User: What is the target, and where is the binding site?

Advisor: The target is FlgG, a flagellar rod protein from Rhodospirillales. Its site is a long, mostly helical surface mixing hydrophobic, polar and charged side chains. All structures here are predicted, and the binding outcomes are computed from them rather than measured.

User: The target sequence is: MIQGFSISVSGLMAQSKRLAVSADNVANMRSRGVDPEGPAEQPGAYRPQRVVDVTAGGGGVRGEVRPIAPASVETYEPSSPDADAEGRVNRPNVNLAEELVTQIQAQRAYEANAAAIRTQDEVTESLLDIKS

The starting minibinder is: SRRRRAILEMLGPAIDGAEQVANKVQRNLRRIDRRDDDDDDDDDDLVDALKRAVRKPLSFMQKPLGWLQEYYNRLSRRQ

Predicted structure:
């Protein structure tokens, strides 16, 4: 049925978004973080994001991108050119272990949705005796 | 053939989205490599962990994405 196919496709898209956001967080983990005392707009600072699954109409899911709060954490890196007089620098609030868990979960959900599409196609072709 | 067209219309964006993820991962890996080449730092273990985490979506998406692309191509070939 087209409804089950649509549900699985929505899952693929949600998990693809989750993987992309996680990859960005990891790649920018050592970028300059937002200064919470600074202006609202800070060019060059990375604001990490995460994806939350939201139930969509018809039984599917939609991934919503939401900011991680707080956006930065203060770390001690006295050799960094971005460090203040105390040797502290703001880094994006990204936890590598949490990103790895997120990626594993997204991997499994992605594979499950792809397998569901494959199974639905195999059943349909069998029932209709359709040859490609 | 309205069923095939509806499936193709749904599947196309999903495949494109997955390919955009793969392209983003490749760009992120090149960014990490350029930075590592220029730095004299002792965070080599962290850089390796970051590369593995960025690369991981590519490795597990590759097979299902390949199947989805072939499925799309098969449906696109009409009688």
């Amino acid at each position: 049925m087209i409804q089950g196919f649509s549900i699985s496709v929505s899952g693929l898209m949600a998990q693809s978004k989750r993987l992309a956001v996680s990859a960005d967080n990891v790649a920018n983990m050592r970028s300059r973080g937002v200064d919470p005392e600074g202006p609202a707009e800070q060019p060059g600072a990375y604001r990490p994001q995460r994806v939350v699954d939201v139930t969509a109409g018809g039984g599917g899911v939609r991934g919503e991108v939401r900011p991680i709060a707080p956006a930065s954490v203060e770390t001690y890196e006295p050799s960094s050119p971005d460090a203040d007089a105390e040797g502290r620098v703001n880094r994006p609030n990204v936890n590598l272990a949490e990103e790895l868990v997120t990626q594993i979960q997204a991997q499994r959900a992605y594979e499950a949705n792809a397998a569901a599409i494959r199974t639905q196609d195999e059943v349909t072709e069998s029932l209709l005796d359709i040859k490609s | 053939s309205r069923r095939r067209r509806a499936i193709l219309e749904m599947l196309g964006p999903a495949i494109d989205g997955a390919e955009q993820v793969a392209n983003k991962v490749q760009r992120n890996l090149r960014r990490i490599d350029r930075r590592d080449d220029d730095d004299d730092d002792d965070d080599d273990d962290l850089v390796d962990a970051l590369k593995r985490a960025v690369r991981k979506p590519l490795s597990f998406m590759q097979k299902p994405l390949g199947w989805l692309q072939e499925y799309y191509n098969r449906l696109s070939r009409r009688q």

In the binder's first helix, Ile7 and Met10 both touch target Ile2 and Phe5, and Met10 also reaches target Ser6 and Val9. Verdict on Ile7→Met + Met10→Leu?

Advisor: Predicted neutral, so the starting design remains the current lead. Both positions lose target Ile2 but keep their other partners, and binder Arg31 gains a hydrogen bond to target Asn28. This patch seems to tolerate similar hydrophobic side chains.

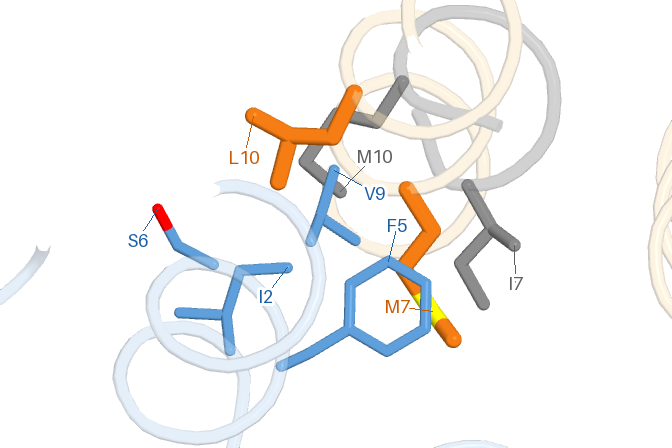
Ile7→Met + Met10→Leu, with old side chains in gray, new ones in orange, and target Ile2, Phe5, Ser6 and Val9 in blue. Throughout, dashed lines are the polar contacts of just the one model drawn; the text counts only contacts that most of the models share.

User: Binder Arg35, in the first helix, lies against target Arg30, while Lys56, in the second, grazes target Gln103 and Gln107. Is Arg35→Glu + Lys56→Asn neutral for binding?

Advisor: No, it's predicted to be highly beneficial, and this mutant becomes the current lead. Glu35 has no stable partner, Asn56 hydrogen-bonds to target Gln103, and binder Arg31 bonds to the backbone of target Ala27. Relief of repulsion between the arginines and the new bonds may both help, but neither mutation can be credited alone.

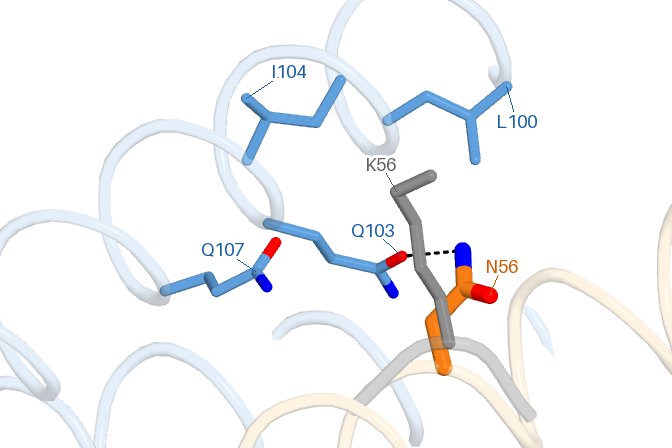
Lys56→Asn beside target Leu100, Gln103, Ile104 and Gln107.

User: Trp67, in the binder's second helix, rests on target Ile117 and Arg118. Is Trp67→Gln harmful or helpful to the complex?

Advisor: Very harmful, by prediction. Gln67 keeps target Arg118 but loses Ile117, although binder Leu68 picks up target Ala114. A smaller, polar amide probably cannot replace the broad indole surface.

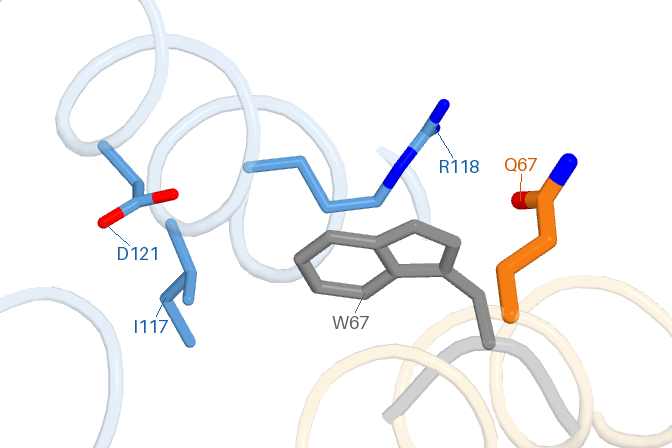
Trp67→Gln with target Ile117, Arg118 and Asp121.

User: On that helix, Leu65 skims target Tyr110, while Tyr71 contacts target Phe5, Ile117 and Asp121, hydrogen-bonding to the last. Does Leu65→Tyr + Tyr71→Val strengthen binding?

Advisor: No, predicted binding gets weaker. Tyr65 finds no lasting contact, and Val71 touches only target Asp121, without the hydrogen bond. Losing the ring and hydroxyl at position 71 is a plausible cause, though the mutations are not separated.

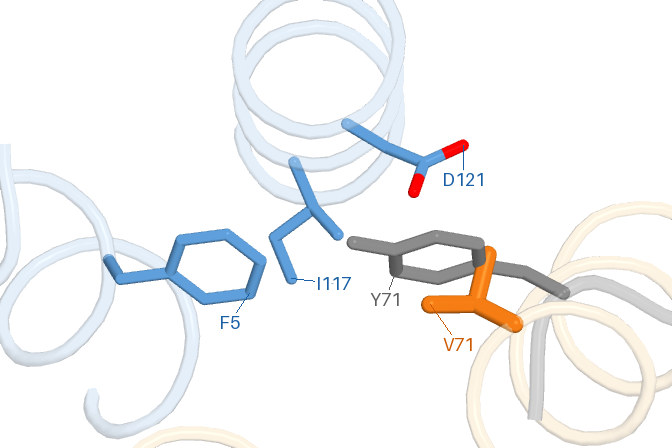
Tyr71→Val with target Phe5, Ile117 and Asp121.

User: Binder Leu11, in the first helix, lightly brushes target Val9 and Ile117, and Trp67 covers target Ile117 and Arg118. Verdict on Leu11→His + Trp67→Phe?

Advisor: Strongly detrimental in the prediction. The binder cannot be placed reliably, so there are no contacts to explain the loss or assign it to either mutation.

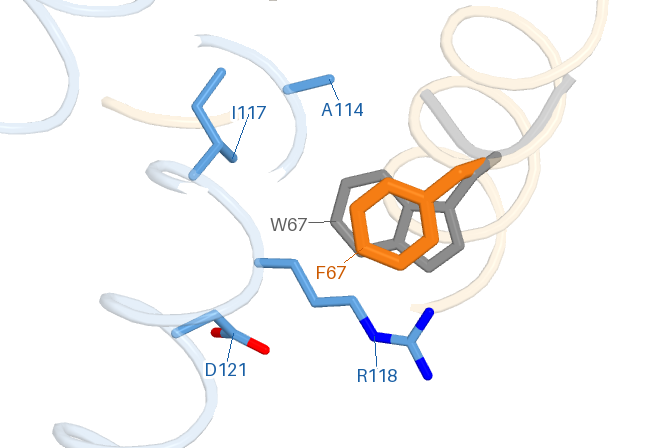
Trp67→Phe with target Ala114, Ile117, Arg118 and Asp121.

User: Pro57 sits within the binder's second helix, against target Leu19. Is Pro57→Tyr a neutral change?

Advisor: No, it's predicted to be very detrimental. Tyr57 keeps target Leu19 and reaches Gln107, but binder Ala53 loses target Val26 and its backbone hydrogen bond to target Gln103, and binder Leu50 loses target Arg30. The bulky ring may push this stretch out of place.

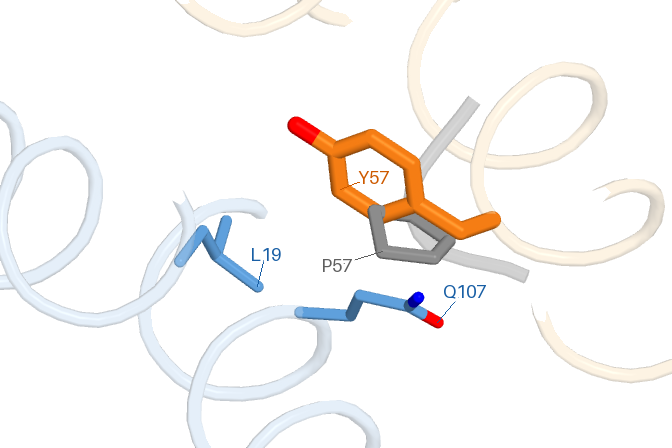
Pro57→Tyr near target Leu19 and Gln107, with the old binder overlaid on the new pose.

User: Back to binder Trp67, on target Ile117 and Arg118. Is Trp67→Phe alone harmful or helpful?

Advisor: Harmful, as modelled. Phe67 keeps both partners and adds target Asp121, but binder Tyr71 loses its hydrogen bond to that aspartate. The loss is milder than with glutamine, suggesting that a smaller aromatic ring partly replaces tryptophan. It also suggests that Leu11→His added damage in the earlier pair.

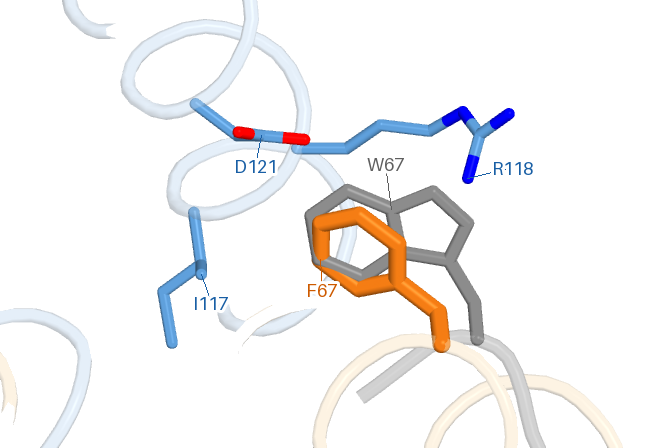
Trp67→Phe beside target Ile117, Arg118 and Asp121.

User: Binder Ile7 touches target Ile2 and Phe5. Ala53, in the second helix, meets target Val26 and makes a backbone hydrogen bond to target Gln103. Does Ile7→Val + Ala53→Arg strengthen binding?

Advisor: No, computed binding gets much weaker, and the binder shifts. Val7 retains only target Phe5, while Arg53 trades the alanine's contacts for target Leu100 and Ile104. Arginine may be too long for the original seat, though the shorter residue at position 7 could contribute.

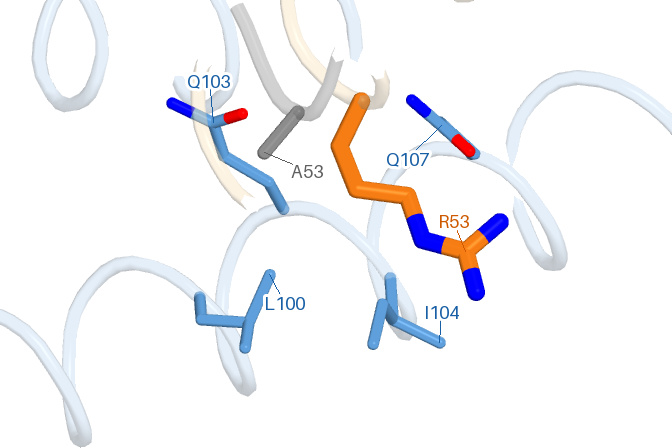
Ala53→Arg near target Leu100, Gln103, Ile104 and Gln107, with the old binder overlaid on the new pose.

User: The current lead still has Ala53 against target Val26 and bonded to target Gln103. Verdict on Ala53→Val?

Advisor: Predicted beneficial, making this the current lead. Val53 preserves both interactions and adds target Leu96. Its compact hydrophobic branch probably fills space that alanine leaves open.

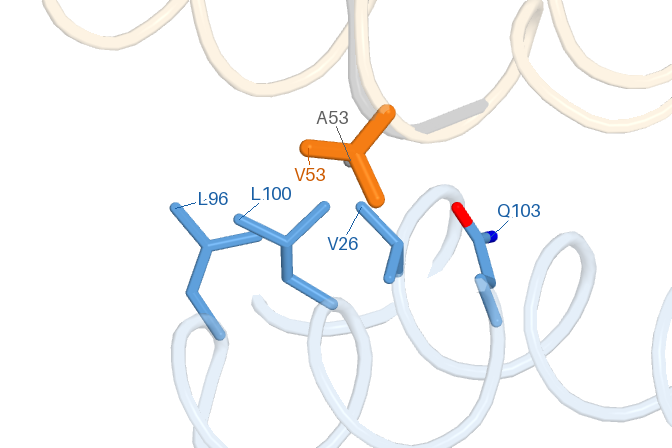
Ala53→Val among target Val26, Leu96, Leu100 and Gln103.

User: Nearby, binder Leu50 nestles among target Val26, Met29, Arg30 and Leu96. Farther along, Leu65 just reaches target Tyr110. Is Leu50→Phe + Leu65→Met neutral?

Advisor: No, it's predicted to be highly detrimental, with no dependable binding arrangement. A rigid ring might crowd the space around position 50, but no contacts confirm this, and Leu65→Met cannot be excluded.

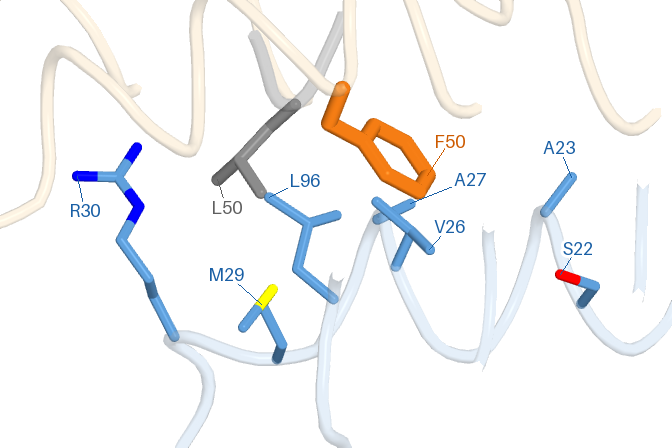
Leu50→Phe near target Val26, Met29, Arg30 and Leu96, with the mutant overlaid on the earlier design's pose.

User: Binder Val53 touches target Val26 and Leu96, with its backbone bonded to target Gln103. Is Val53→Ser harmful or helpful?

Advisor: Harmful, according to the prediction. Ser53 adds a side-chain hydrogen bond to target Gln103 but loses Leu96, and binder Asp36 gains a salt bridge to target Arg30. Hydrophobic filling appears to be worth more here than these polar gains.

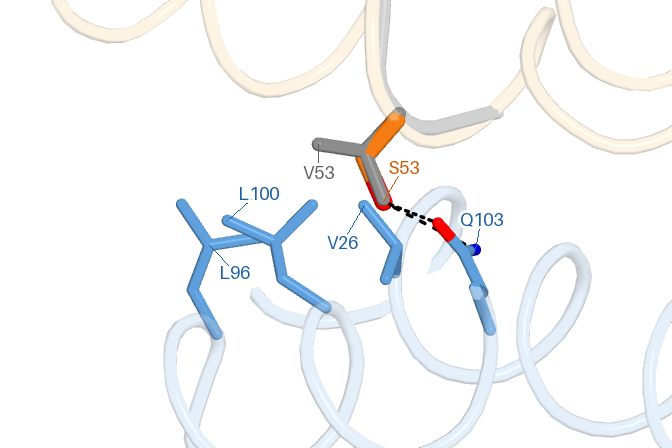
Val53→Ser among target Val26, Leu96, Leu100 and Gln103.

User: In the binder's first helix, Met10 contacts target Ile2, Phe5, Ser6 and Val9, while Gly17 has no consistent partner. Does Met10→Leu + Gly17→Gln strengthen binding?

Advisor: Yes, it strengthens predicted binding, and both mutations enter the current lead. Leu10 gives up target Phe5. Gln17 lies against target Met13 and hydrogen-bonds to its backbone and to target Ser16. These new contacts, and glutamine's greater helix preference over glycine, may explain the gain, although no mutant isolates Gly17→Gln.

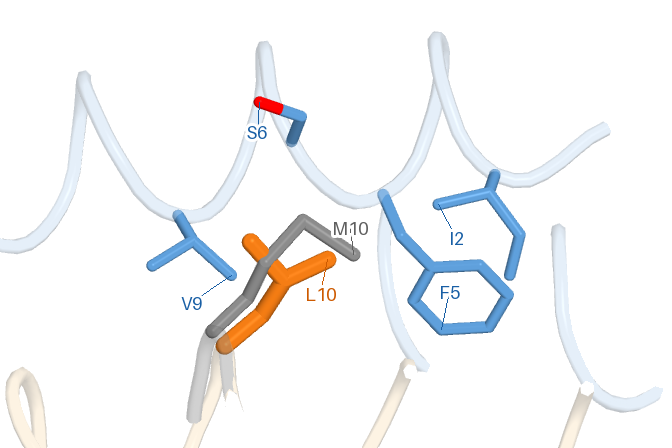
Met10→Leu with target Ile2, Phe5, Ser6 and Val9.

User: Binder Leu10 now meets target Ile2, Ser6 and Val9, and Leu50 still meets target Val26, Met29, Arg30 and Leu96. Verdict on Leu10→Lys + Leu50→Asp?

Advisor: Severely detrimental, as computed. Lys10 retains only target Ser6, and Asp50 merely grazes target Leu96. Both put charge against largely hydrophobic patches, so either or both could be responsible.

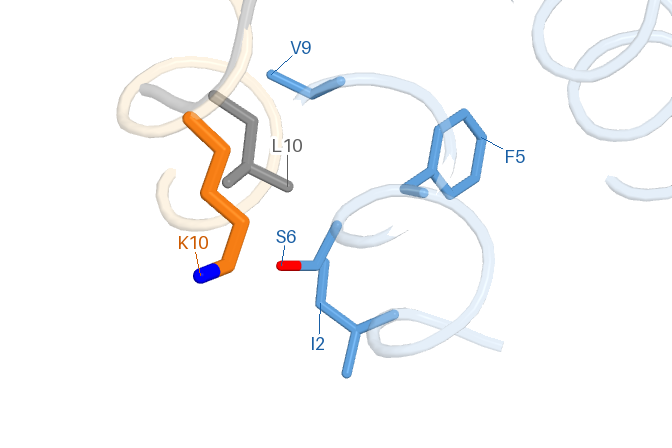
Leu10→Lys with target Ile2, Phe5, Ser6 and Val9.

User: Val21, midway along the binder's first helix, leans on target Ser16 and Ala20. Is Val21→Ser neutral as far as binding goes?

Advisor: No, it's expected to be very detrimental. Ser21 still touches target Ser16 and hydrogen-bonds to its backbone, but loses target Ala20. As at position 53, a new hydrogen bond apparently fails to repay lost nonpolar packing.

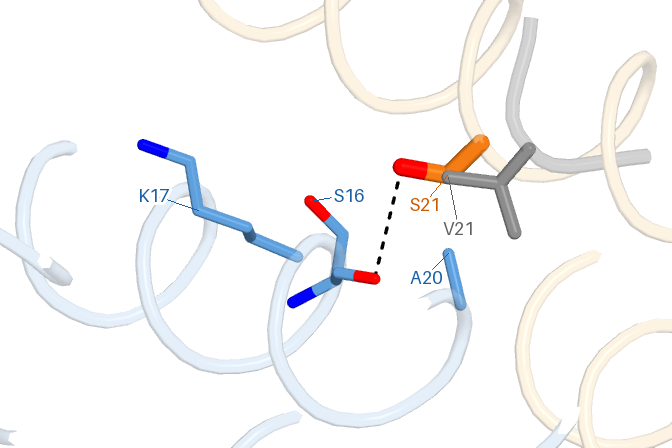
Val21→Ser beside target Ser16, Lys17 and Ala20.

User: With binder Val21 on target Ser16 and Ala20, and Trp67 on target Ile117 and Arg118, is Val21→Ser + Trp67→Phe harmful or helpful?

Advisor: Very harmful in the model. Ser21 makes only glancing contact, and Phe67 touches target Arg118 and Asp121 but misses Ile117. Each mutation is unfavorable alone, and together they probably loosen packing on both helices.

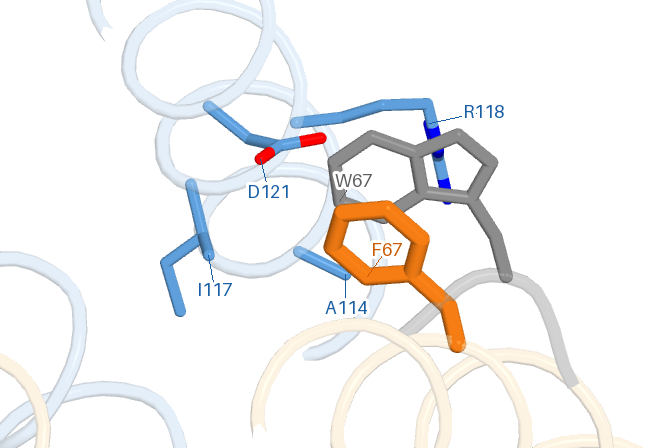
Trp67→Phe near target Ala114, Ile117, Arg118 and Asp121.

User: Binder Leu50 contacts target Val26, Met29, Arg30 and Leu96, while Arg74, late in the second helix, has no persistent partner in the current lead. Does Leu50→Met + Arg74→Lys strengthen binding?

Advisor: No, predicted binding stays about the same, and the current lead stands. Met50 keeps all those partners except target Leu96, and Lys74 stays unengaged. Flexible, hydrophobic methionine seems a workable substitute for leucine.

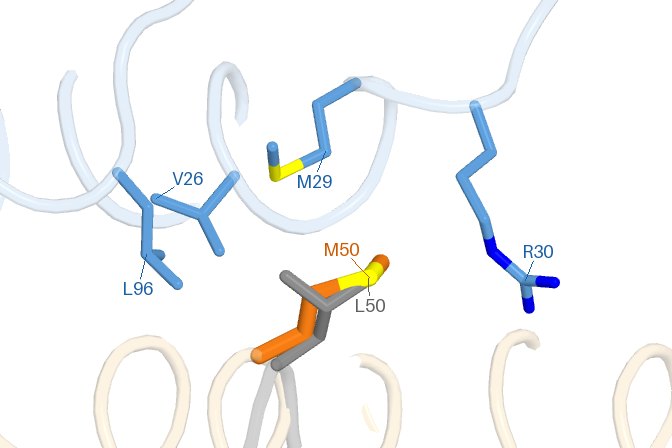
Leu50→Met among target Val26, Met29, Arg30 and Leu96.

User: Which design is best overall?

Advisor: The one carrying Met10→Leu + Gly17→Gln + Arg35→Glu + Ala53→Val + Lys56→Asn. It is predicted to bind far better than the start, with a confidently modelled interface.

Its sequence is: SRRRRAILELLGPAIDQAEQVANKVQRNLRRIDREDDDDDDDDDDLVDALKRVVRNPLSFMQKPLGWLQEYYNRLSRRQ

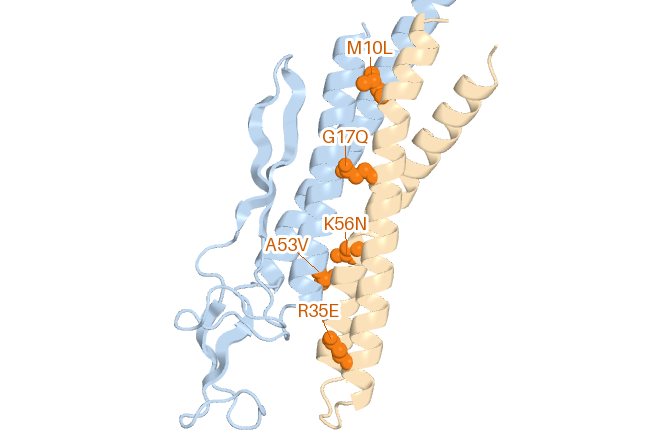
The final complex, with the target in pale blue, the binder in pale orange, and side chains that differ from the start as orange spheres.

User: What does this target want from a binder?

Advisor: The predictions favor closely fitted hydrophobic side chains along both binder helices. In the first, leucine or methionine at 10 covers target Val9, and valine at 21 covers target Ala20. In the second, leucine or methionine at 50 and valine at 53 meet the patch around target Val26, while Trp67 and Tyr71 gather around target Ile117. Binder Pro57, Phe60, Met61 and Pro64 line the stretch between.

Polar residues seem most useful where they sacrifice no packing. The favored pairs of mutations place Gln17 by target Met13 and Ser16, put Asn56 by target Gln103, and remove the positive charge at 35 near target Arg30.

The predictions argue against serine at binder positions 21 or 53, tyrosine at 57, and shrinking Trp67. Less certainly, because they appear only in pairs, they also disfavor charged residues at 10, 50 or 53, histidine at 11, phenylalanine at 50 and valine at 71.